Client: My target is a P-II family nitrogen regulatory protein from Oceanotoga: MNEKIAILLIVERGKADKIVESANKNGAKGATILYGRGTGKNDNKKLFNIKVESSKEIILMIVDKDDYSKMYKILLKSGEIEKPGKGIIFSIPVFDFMGLEFRND

My starting design is an 89-residue minibinder: SANELRQTKEGEPRHFFDGKEEDIKVRLTATLTDEALRLKYRRTFPDGRVRRITLEKKRKDMSEALLSVVEEALKSNELVEYFGIAGDN

The predicted pose of the binder on its target:
Amino acid sequence: MNEKIAILLIVERGKADKIVESANKNGAKGATILYGRGTGKNDNKKLFNIKVESSKEIILMIVDKDDYSKMYKILLKSGEIEKPGKGIIFSIPVFDFMGLEFRND
Amino acid sequence: SANELRQTKEGEPRHFFDGKEEDIKVRLTATLTDEALRLKYRRTFPDGRVRRITLEKKRKDMSEALLSVVEEALKSNELVEYFGIAGDN
């Protein structure tokens, strides 16, 4: 068990599920999909424009250092980040972790 | 002066572990200082367990594009919107 790195992706709304699914098929252990601007699991309201809709989703994945390069490439391809305007991918080293149990999720 | 930018966001995101979806609550605090971007990521599981992870990226390791996106997001209440606005990538 080695050092951990977090990978964050910011992608178009509706893209995160397929990206996480692709990562899972390639050995990812866990992922979190965050929505922006106060959106949550039930933010499906598009018609009335009463709330500001998020156009982006954030994927946060924590991986072992040994798996980082492989997973980064899978996410880059799945998210089409190489194409202009498709999103942003970046890594953030895990500085510290606190808790009774640590998982790559 | 105000060299520190900070924003905290809470929510109930979709979370997957080992192919299974779990219900979690999240608190994410992002802080940008002269030294680094630091993210404090706190997850609360349905049984009450709490895990905390601190992520840090040194400012010198951030591209100008990333830094600009982060600064604008932290200056507003719309963290995700600004991550998506800075440039076309």
């Amino acid at each position: 068990m080695n050092e951990k790195i977090a990978i964050l992706l910011i992608v178009e709304r509706g893209k995160a599920d397929k990206i996480v699914e692709s990562a899972n098929k390639n050995g990812a252990k866990g992922a979190t999909i965050l929505y922006g601007r106060g959106t949550g699991k039930n933010d499906n309201k598009k018609l009335f424009n009463i709330k500001v809709e998020s156009s982006k989703e954030i994927i946060l994945m924590i991986v072992d250092k040994d798996d980082y390069s492989k997973m980064y490439k899978i996410l880059l391809k799945s998210g089409e980040i190489e194409k202009p305007g498709k999103g942003i991918i970046f890594s953030i080293p895990v500085f510290d972790f606190m808790g009774l149990e640590f998982r790559n999720d | 002066s105000a060299n520190e930018l900070r924003q905290t966001k809470e929510g109930e995101p979709r979370h997957f572990f080992d192919g299974k979806e779990e219900d979690i609550k999240v608190r994410l605090t992002a802080t940008l200082t002269d030294e680094a971007l630091r993210l404090k990521y706190r997850r609360t599981f349905p049984d009450g367990r709490v895990r905390r992870i601190t992520l840090e990226k040194k400012r010198k390791d951030m591209s100008e594009a990333l830094l600009s996106v982060v600064e604008e997001a932290l200056k507003s209440n719309e963290l995700v919107e600004y991550f998506g606005i800075a440039g076309d990538n």

How does it sit?

Consultant: All structures and binding effects here are predicted by computation, not measured. The binder's first strand pairs with the target's backbone around Ala31 and Ile33, and its fourth strand pairs along Pro93 to Met98. Binder side chains, including Leu55, Leu66 and Val69, cover hydrophobic residues of the target's sheet.

Client: Binder Val50 only grazes target Gly99. How would V50S change the interaction?

Consultant: It likely wouldn't, by the predictions, so the starting design remains the incumbent. Ser50 makes a backbone hydrogen bond with target Leu100, and binder Arg51 and Ile53 reach Phe97, with no clear benefit.

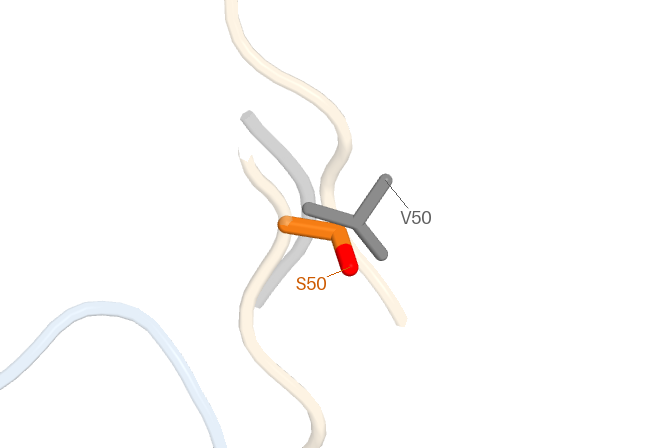
V50S, with no target residue near enough to draw; close-ups show old side chains gray, new ones orange and target residues blue. In every panel, a dashed line is a polar contact in that particular model; only those that persist from model to model count as bonds in the text.

Client: Binder Leu55 packs against target Ala6, Ile92 and Val94. Is binding preserved, improved or reduced following L55I?

Consultant: Predicted binding is greatly reduced, and no reliable pose emerges. Isoleucine is just as hydrophobic but branches closer to the backbone, which suggests this site is particular about shape.

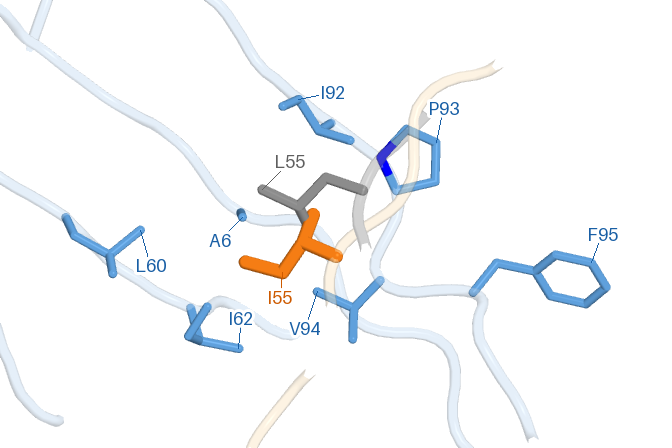
L55I beside target Ala6, Ile92 and Val94.

Client: Take that leucine again, plus binder Glu56, whose backbone bonds to target Pro93. Does L55E with E56A favour or disfavour binding?

Consultant: The pair strongly disfavours predicted binding, leaving the placement uncertain. Burying a charge among hydrophobic residues is a plausible cost, though this mutant doesn't separate the substitutions.

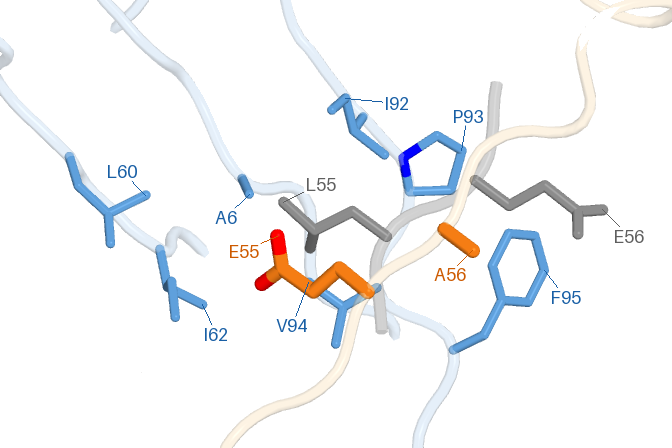
L55E and E56A near target Ala6, Ile92, Pro93 and Val94.

Client: Binder Arg14 forms a salt bridge with target Asp17, pairs with Ile33's backbone and lies against Tyr35. Binder Val26 has no steady contact. Does the R14E, V26L mutant bind more tightly or more loosely than the incumbent?

Consultant: More loosely, the predictions say, and without a trustworthy pose. Glutamate could repel Asp17 where arginine attracts it, but the larger residue at 26 may also contribute.

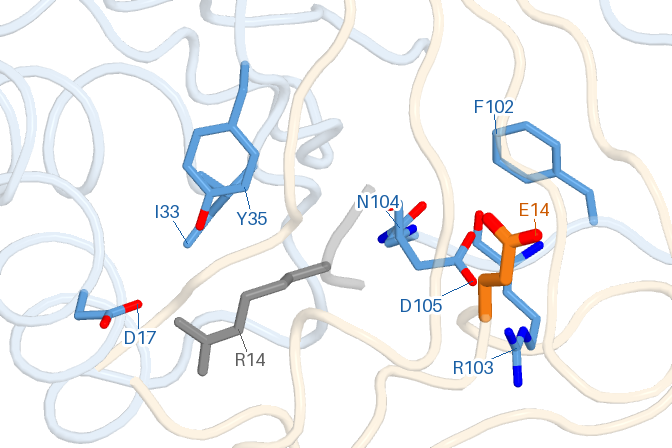
R14E, laid onto the earlier design's pose, near target Asp17, Ile33 and Tyr35.

Client: Back to binder Leu55, against target Ala6, Ile92 and Val94. Is binding enhanced by L55W?

Consultant: No, predicted binding is sharply diminished, with no dependable pose. Tryptophan is probably too bulky. Together with the isoleucine and glutamate mutants, this points to a snug hydrophobic site that suits leucine's size and shape.

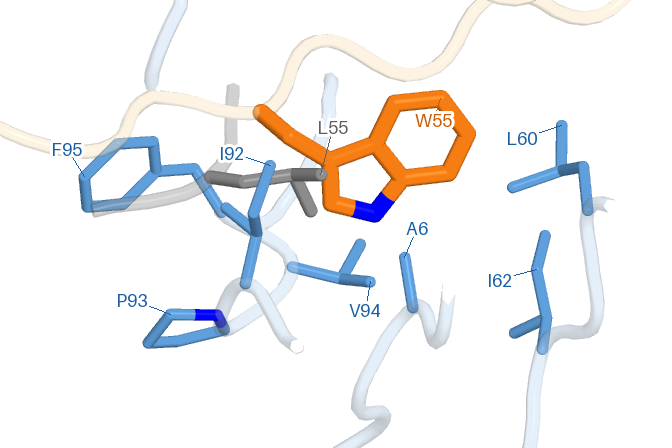
L55W beside target Ala6, Ile92 and Val94.

Client: Binder Val26 makes no lasting contact with the target. How would V26A alone change the interaction?

Consultant: It is predicted to weaken it greatly, and the binder's position becomes uncertain. The contacts don't explain this. Valine may support the binder's own sheet, in which case V26L could also have mattered in the earlier pair.

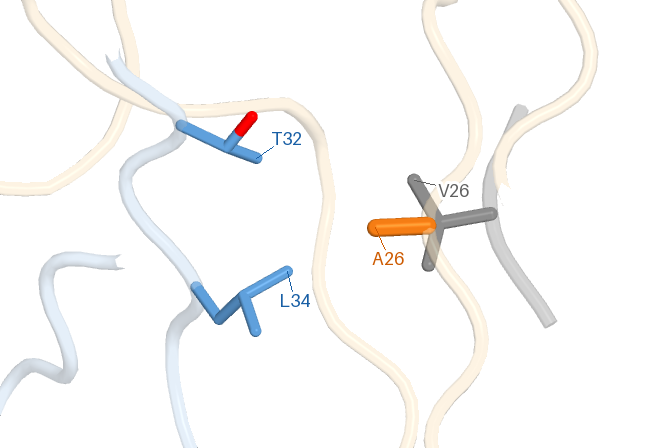
V26A, laid onto the earlier design's pose, near target Thr32 and Leu34.

Client: Binder Lys9 has no steady contact, while Leu39 rests on target Ile92. Is binding preserved, improved or reduced by K9F with L39K?

Consultant: Much reduced in the predictions, which settle on no convincing pose. Lysine at 39 would bring a charge to a hydrophobic patch, a likely penalty, but I can't exclude an effect of Phe9.

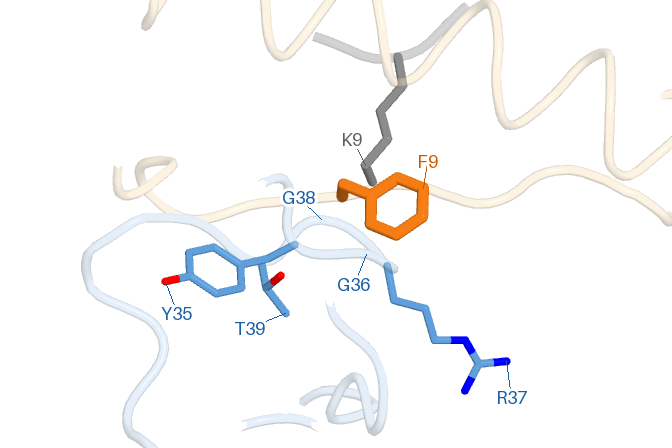
K9F, laid onto the earlier design's pose, near target Tyr35 through Thr39.

Client: Binder Glu56 bonds to target Pro93 through its backbone. Does E56Q favour or disfavour binding?

Consultant: It is predicted to do neither, so the incumbent stands. Gln56 keeps that bond and touches target Phe95. A backbone bond doesn't need a particular side chain, which may be why removing the charge matters little.

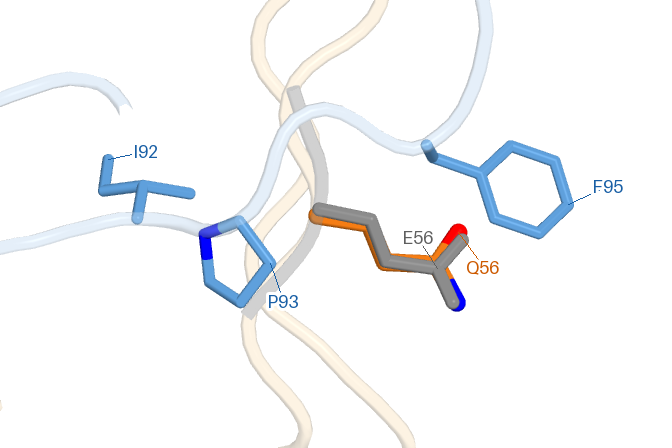
E56Q near target Ile92, Pro93 and Phe95.

Client: Binder Pro13, in the first strand, lies against target Thr32 and Leu34. Does the P13A mutant bind more tightly or more loosely?

Consultant: More tightly, as modelled, and it becomes the incumbent. Ala13 retains only the Leu34 contact, but binder Val26 and Tyr41 now also meet Leu34, and Arg43 hydrogen-bonds to Thr32. Proline restricts the backbone and lacks an amide hydrogen, so replacing it may let the strand and its neighbours settle closer.

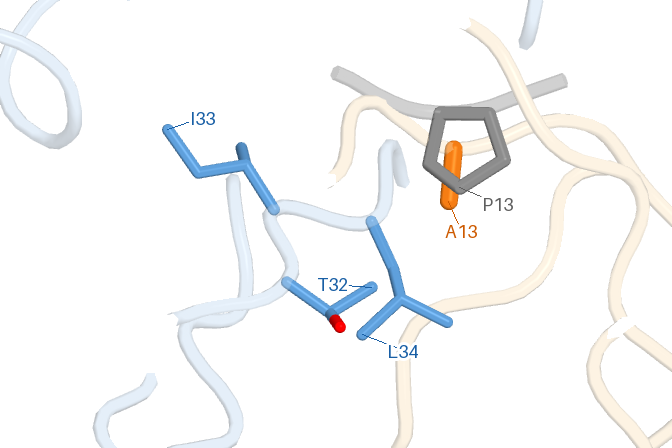
P13A beside target Thr32, Ile33 and Leu34.

Client: In this incumbent, binder Arg43 hydrogen-bonds to target Thr32 and Asp105's backbone, while Glu56 pairs with Pro93 and touches Phe95. Is binding enhanced by R43F with E56R?

Consultant: Yes, predicted binding is enhanced, and both substitutions join P13A in the incumbent. Phe43 packs against target Leu60, and Arg56 keeps the glutamate's contacts. Binder His15 gives up Asp105 and its bond to Ala31 but meets Phe102, while Arg51 reaches Gly99. An aromatic ring plausibly suits the hydrophobic surface at Leu60, though neither substitution can be credited alone.

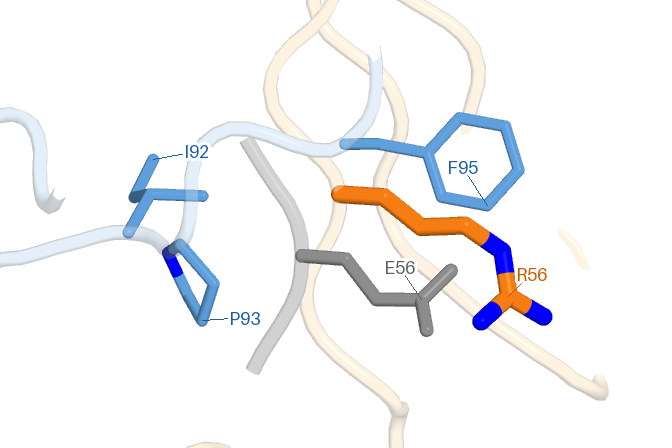
E56R near target Ile92, Pro93 and Phe95.

Client: Binder Arg56 now holds that backbone bond to target Pro93 and lies against Phe95. How would R56K change the interaction?

Consultant: No real change is predicted, and arginine stays. Lys56 keeps both contacts, although binder Phe43 loses touch with Leu60. Apparently various long polar side chains can lie along Phe95.

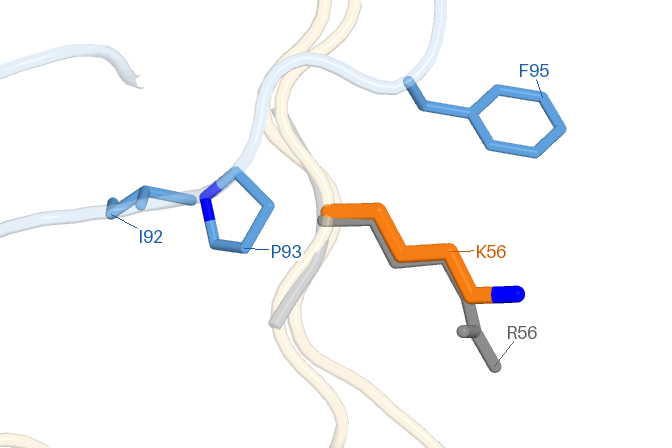
R56K near target Ile92, Pro93 and Phe95.

Client: Binder Lys57 hydrogen-bonds to target Ser91's backbone and touches Pro93. Binder Ala65 has no steady contact. Is binding preserved, improved or reduced following K57N with A65E?

Consultant: Preserved, by the predictions, so neither is adopted. Asn57 keeps Pro93 but drops the Ser91 bond, and Glu65 finds no stable partner. Binder Arg52 gains contact with Met98 as Phe43 loses Leu60. The Ser91 bond seems dispensable.

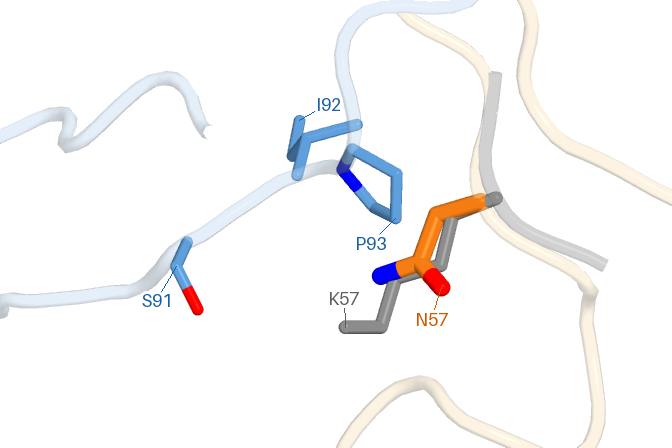
K57N near target Ser91, Ile92 and Pro93.

Client: Binder Asp47 sits in a loop without steady target contact, and helical Leu66 packs against target Phe90. Does D47S with L66F favour or disfavour binding?

Consultant: Neither, as computed, and the incumbent is unchanged. Ser47 also stays clear, and Phe66 still meets Phe90, so that site seems to accept either hydrophobic residue. The binder's Phe43 contact with Leu60 and Lys57 bond to Ser91 both lapse.

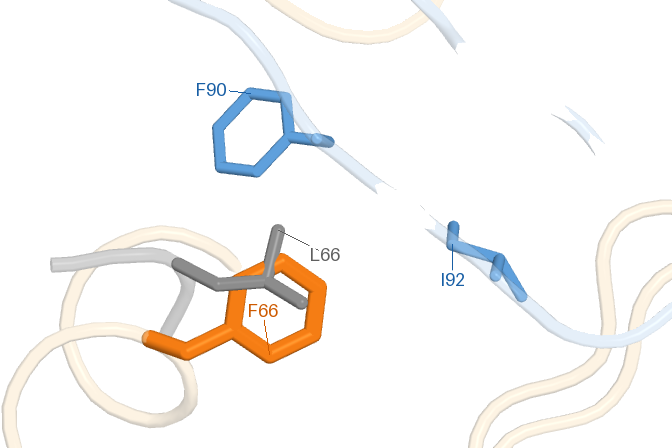
L66F beside target Phe90 and Ile92.

Client: Binder Arg14 has its salt bridge to target Asp17 and backbone bond to Ile33, and both touches and hydrogen-bonds to Tyr35. Does R14K bind more tightly or more loosely?

Consultant: It is expected to bind about as well, so arginine remains. Lys14 keeps the salt bridge and backbone bond and packs against Ile33 and Tyr35, losing the Tyr35 hydrogen bond. Small gains appear elsewhere, including binder Val69 against Phe90. Considering the glutamate mutant too, positive charge probably matters more than which residue supplies it.

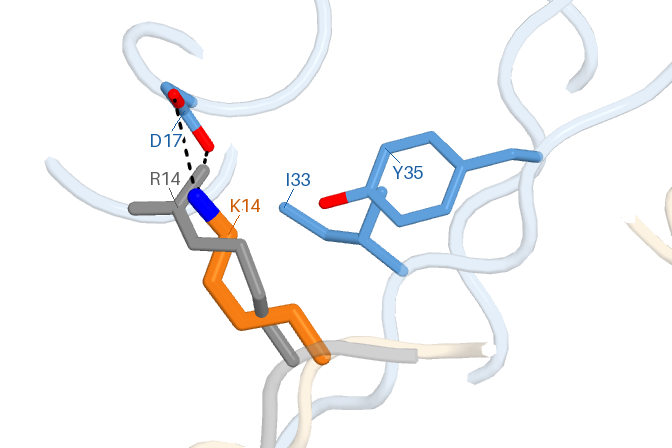
R14K beside target Asp17, Ile33 and Tyr35.

Client: Binder Ala86, in a loop, just brushes target Tyr35 and Arg37. Is binding enhanced by A86L?

Consultant: No, predicted binding is essentially unaltered, and alanine stays. Leu86 only skims Arg37 and Thr39, while binder Tyr41 gains contact with Leu60. The larger side chain seems to find no pocket to fill.

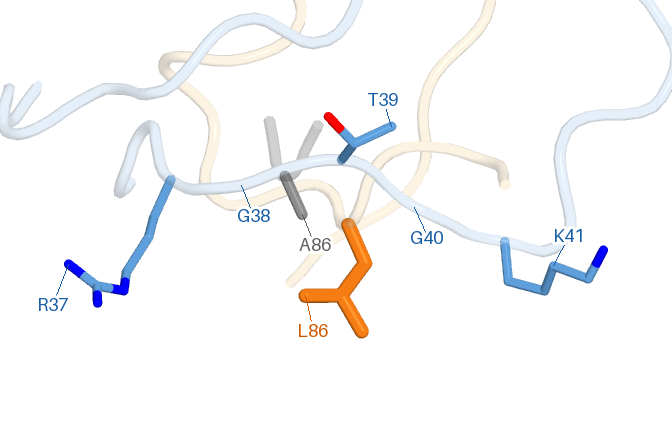
A86L, with the old binder laid onto the new pose, near target Arg37 through Lys41.

Client: The incumbent's Lys57 still bonds to target Ser91's backbone and touches Pro93. How would K57Q change the interaction?

Consultant: It is predicted to strengthen it, making this mutant the incumbent. Gln57 keeps Pro93 and loses the Ser91 bond. Binder Arg14 shifts its packing from Tyr35 to Ile33, Phe43 reaches Thr32, Leu66 reaches Ile92, and Val80 leaves Gly36. Removing the charge can't be the whole explanation, since the asparagine mutant, which also carried A65E, showed no gain. Glutamine's extra length may help, but the local contacts don't establish why.

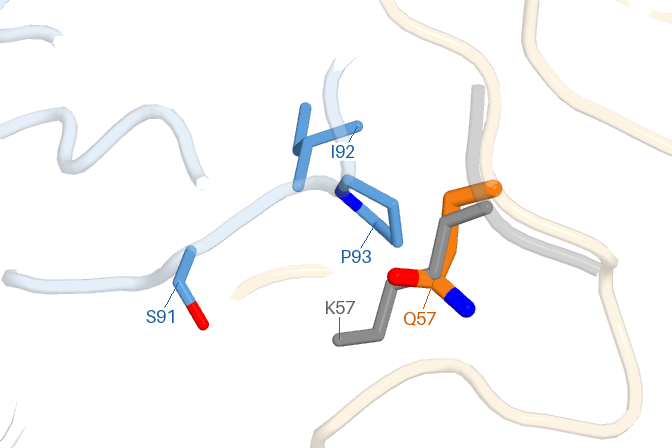
K57Q near target Ser91, Ile92 and Pro93.

Client: Which design is best overall?

Consultant: The one carrying P13A, R43F, E56R and K57Q. It is predicted to bind far better than the starting design, with a confidently modelled interface. Its sequence is: SANELRQTKEGEARHFFDGKEEDIKVRLTATLTDEALRLKYRFTFPDGRVRRITLRQKRKDMSEALLSVVEEALKSNELVEYFGIAGDN

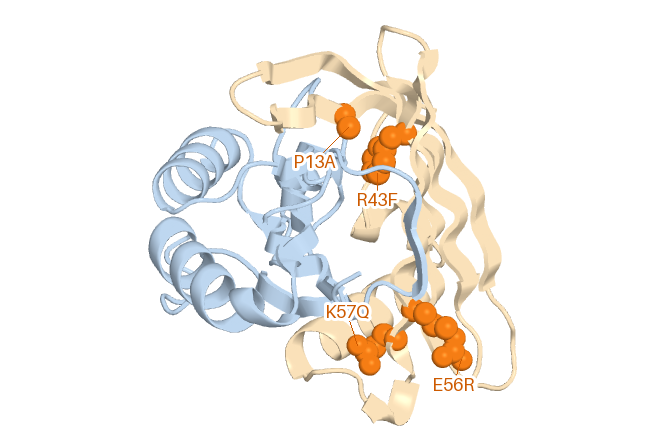
The whole final complex, target pale blue and binder pale orange, with side chains that differ from the start as orange spheres.

Client: What does this target want from a binder?

Consultant: The predictions favour backbone pairing with two stretches of the target: binder residues 14 to 18 along Lys29 to Ile33, and 52 to 56 along Pro93 to Met98. Alanine is preferred to proline at binder position 13.

They also favour well-fitted hydrophobic side chains: leucine at 55 against target Ala6, Ile92 and Val94, valine at 26 near Leu34, and leucine or phenylalanine at 66 against Phe90. Phenylalanine at 43 covers Thr32, Leu60 and Phe102, though its gain comes paired with Arg56. Among polar positions, they favour arginine or lysine at 14 facing Asp17, and glutamine at 57 beside Pro93, while 56 tolerates several long side chains.

They argue against reshaping Leu55 or shrinking Val26. Less certainly, because those mutants carry second substitutions, avoid a negative charge at 14 and charges at 39 or 55.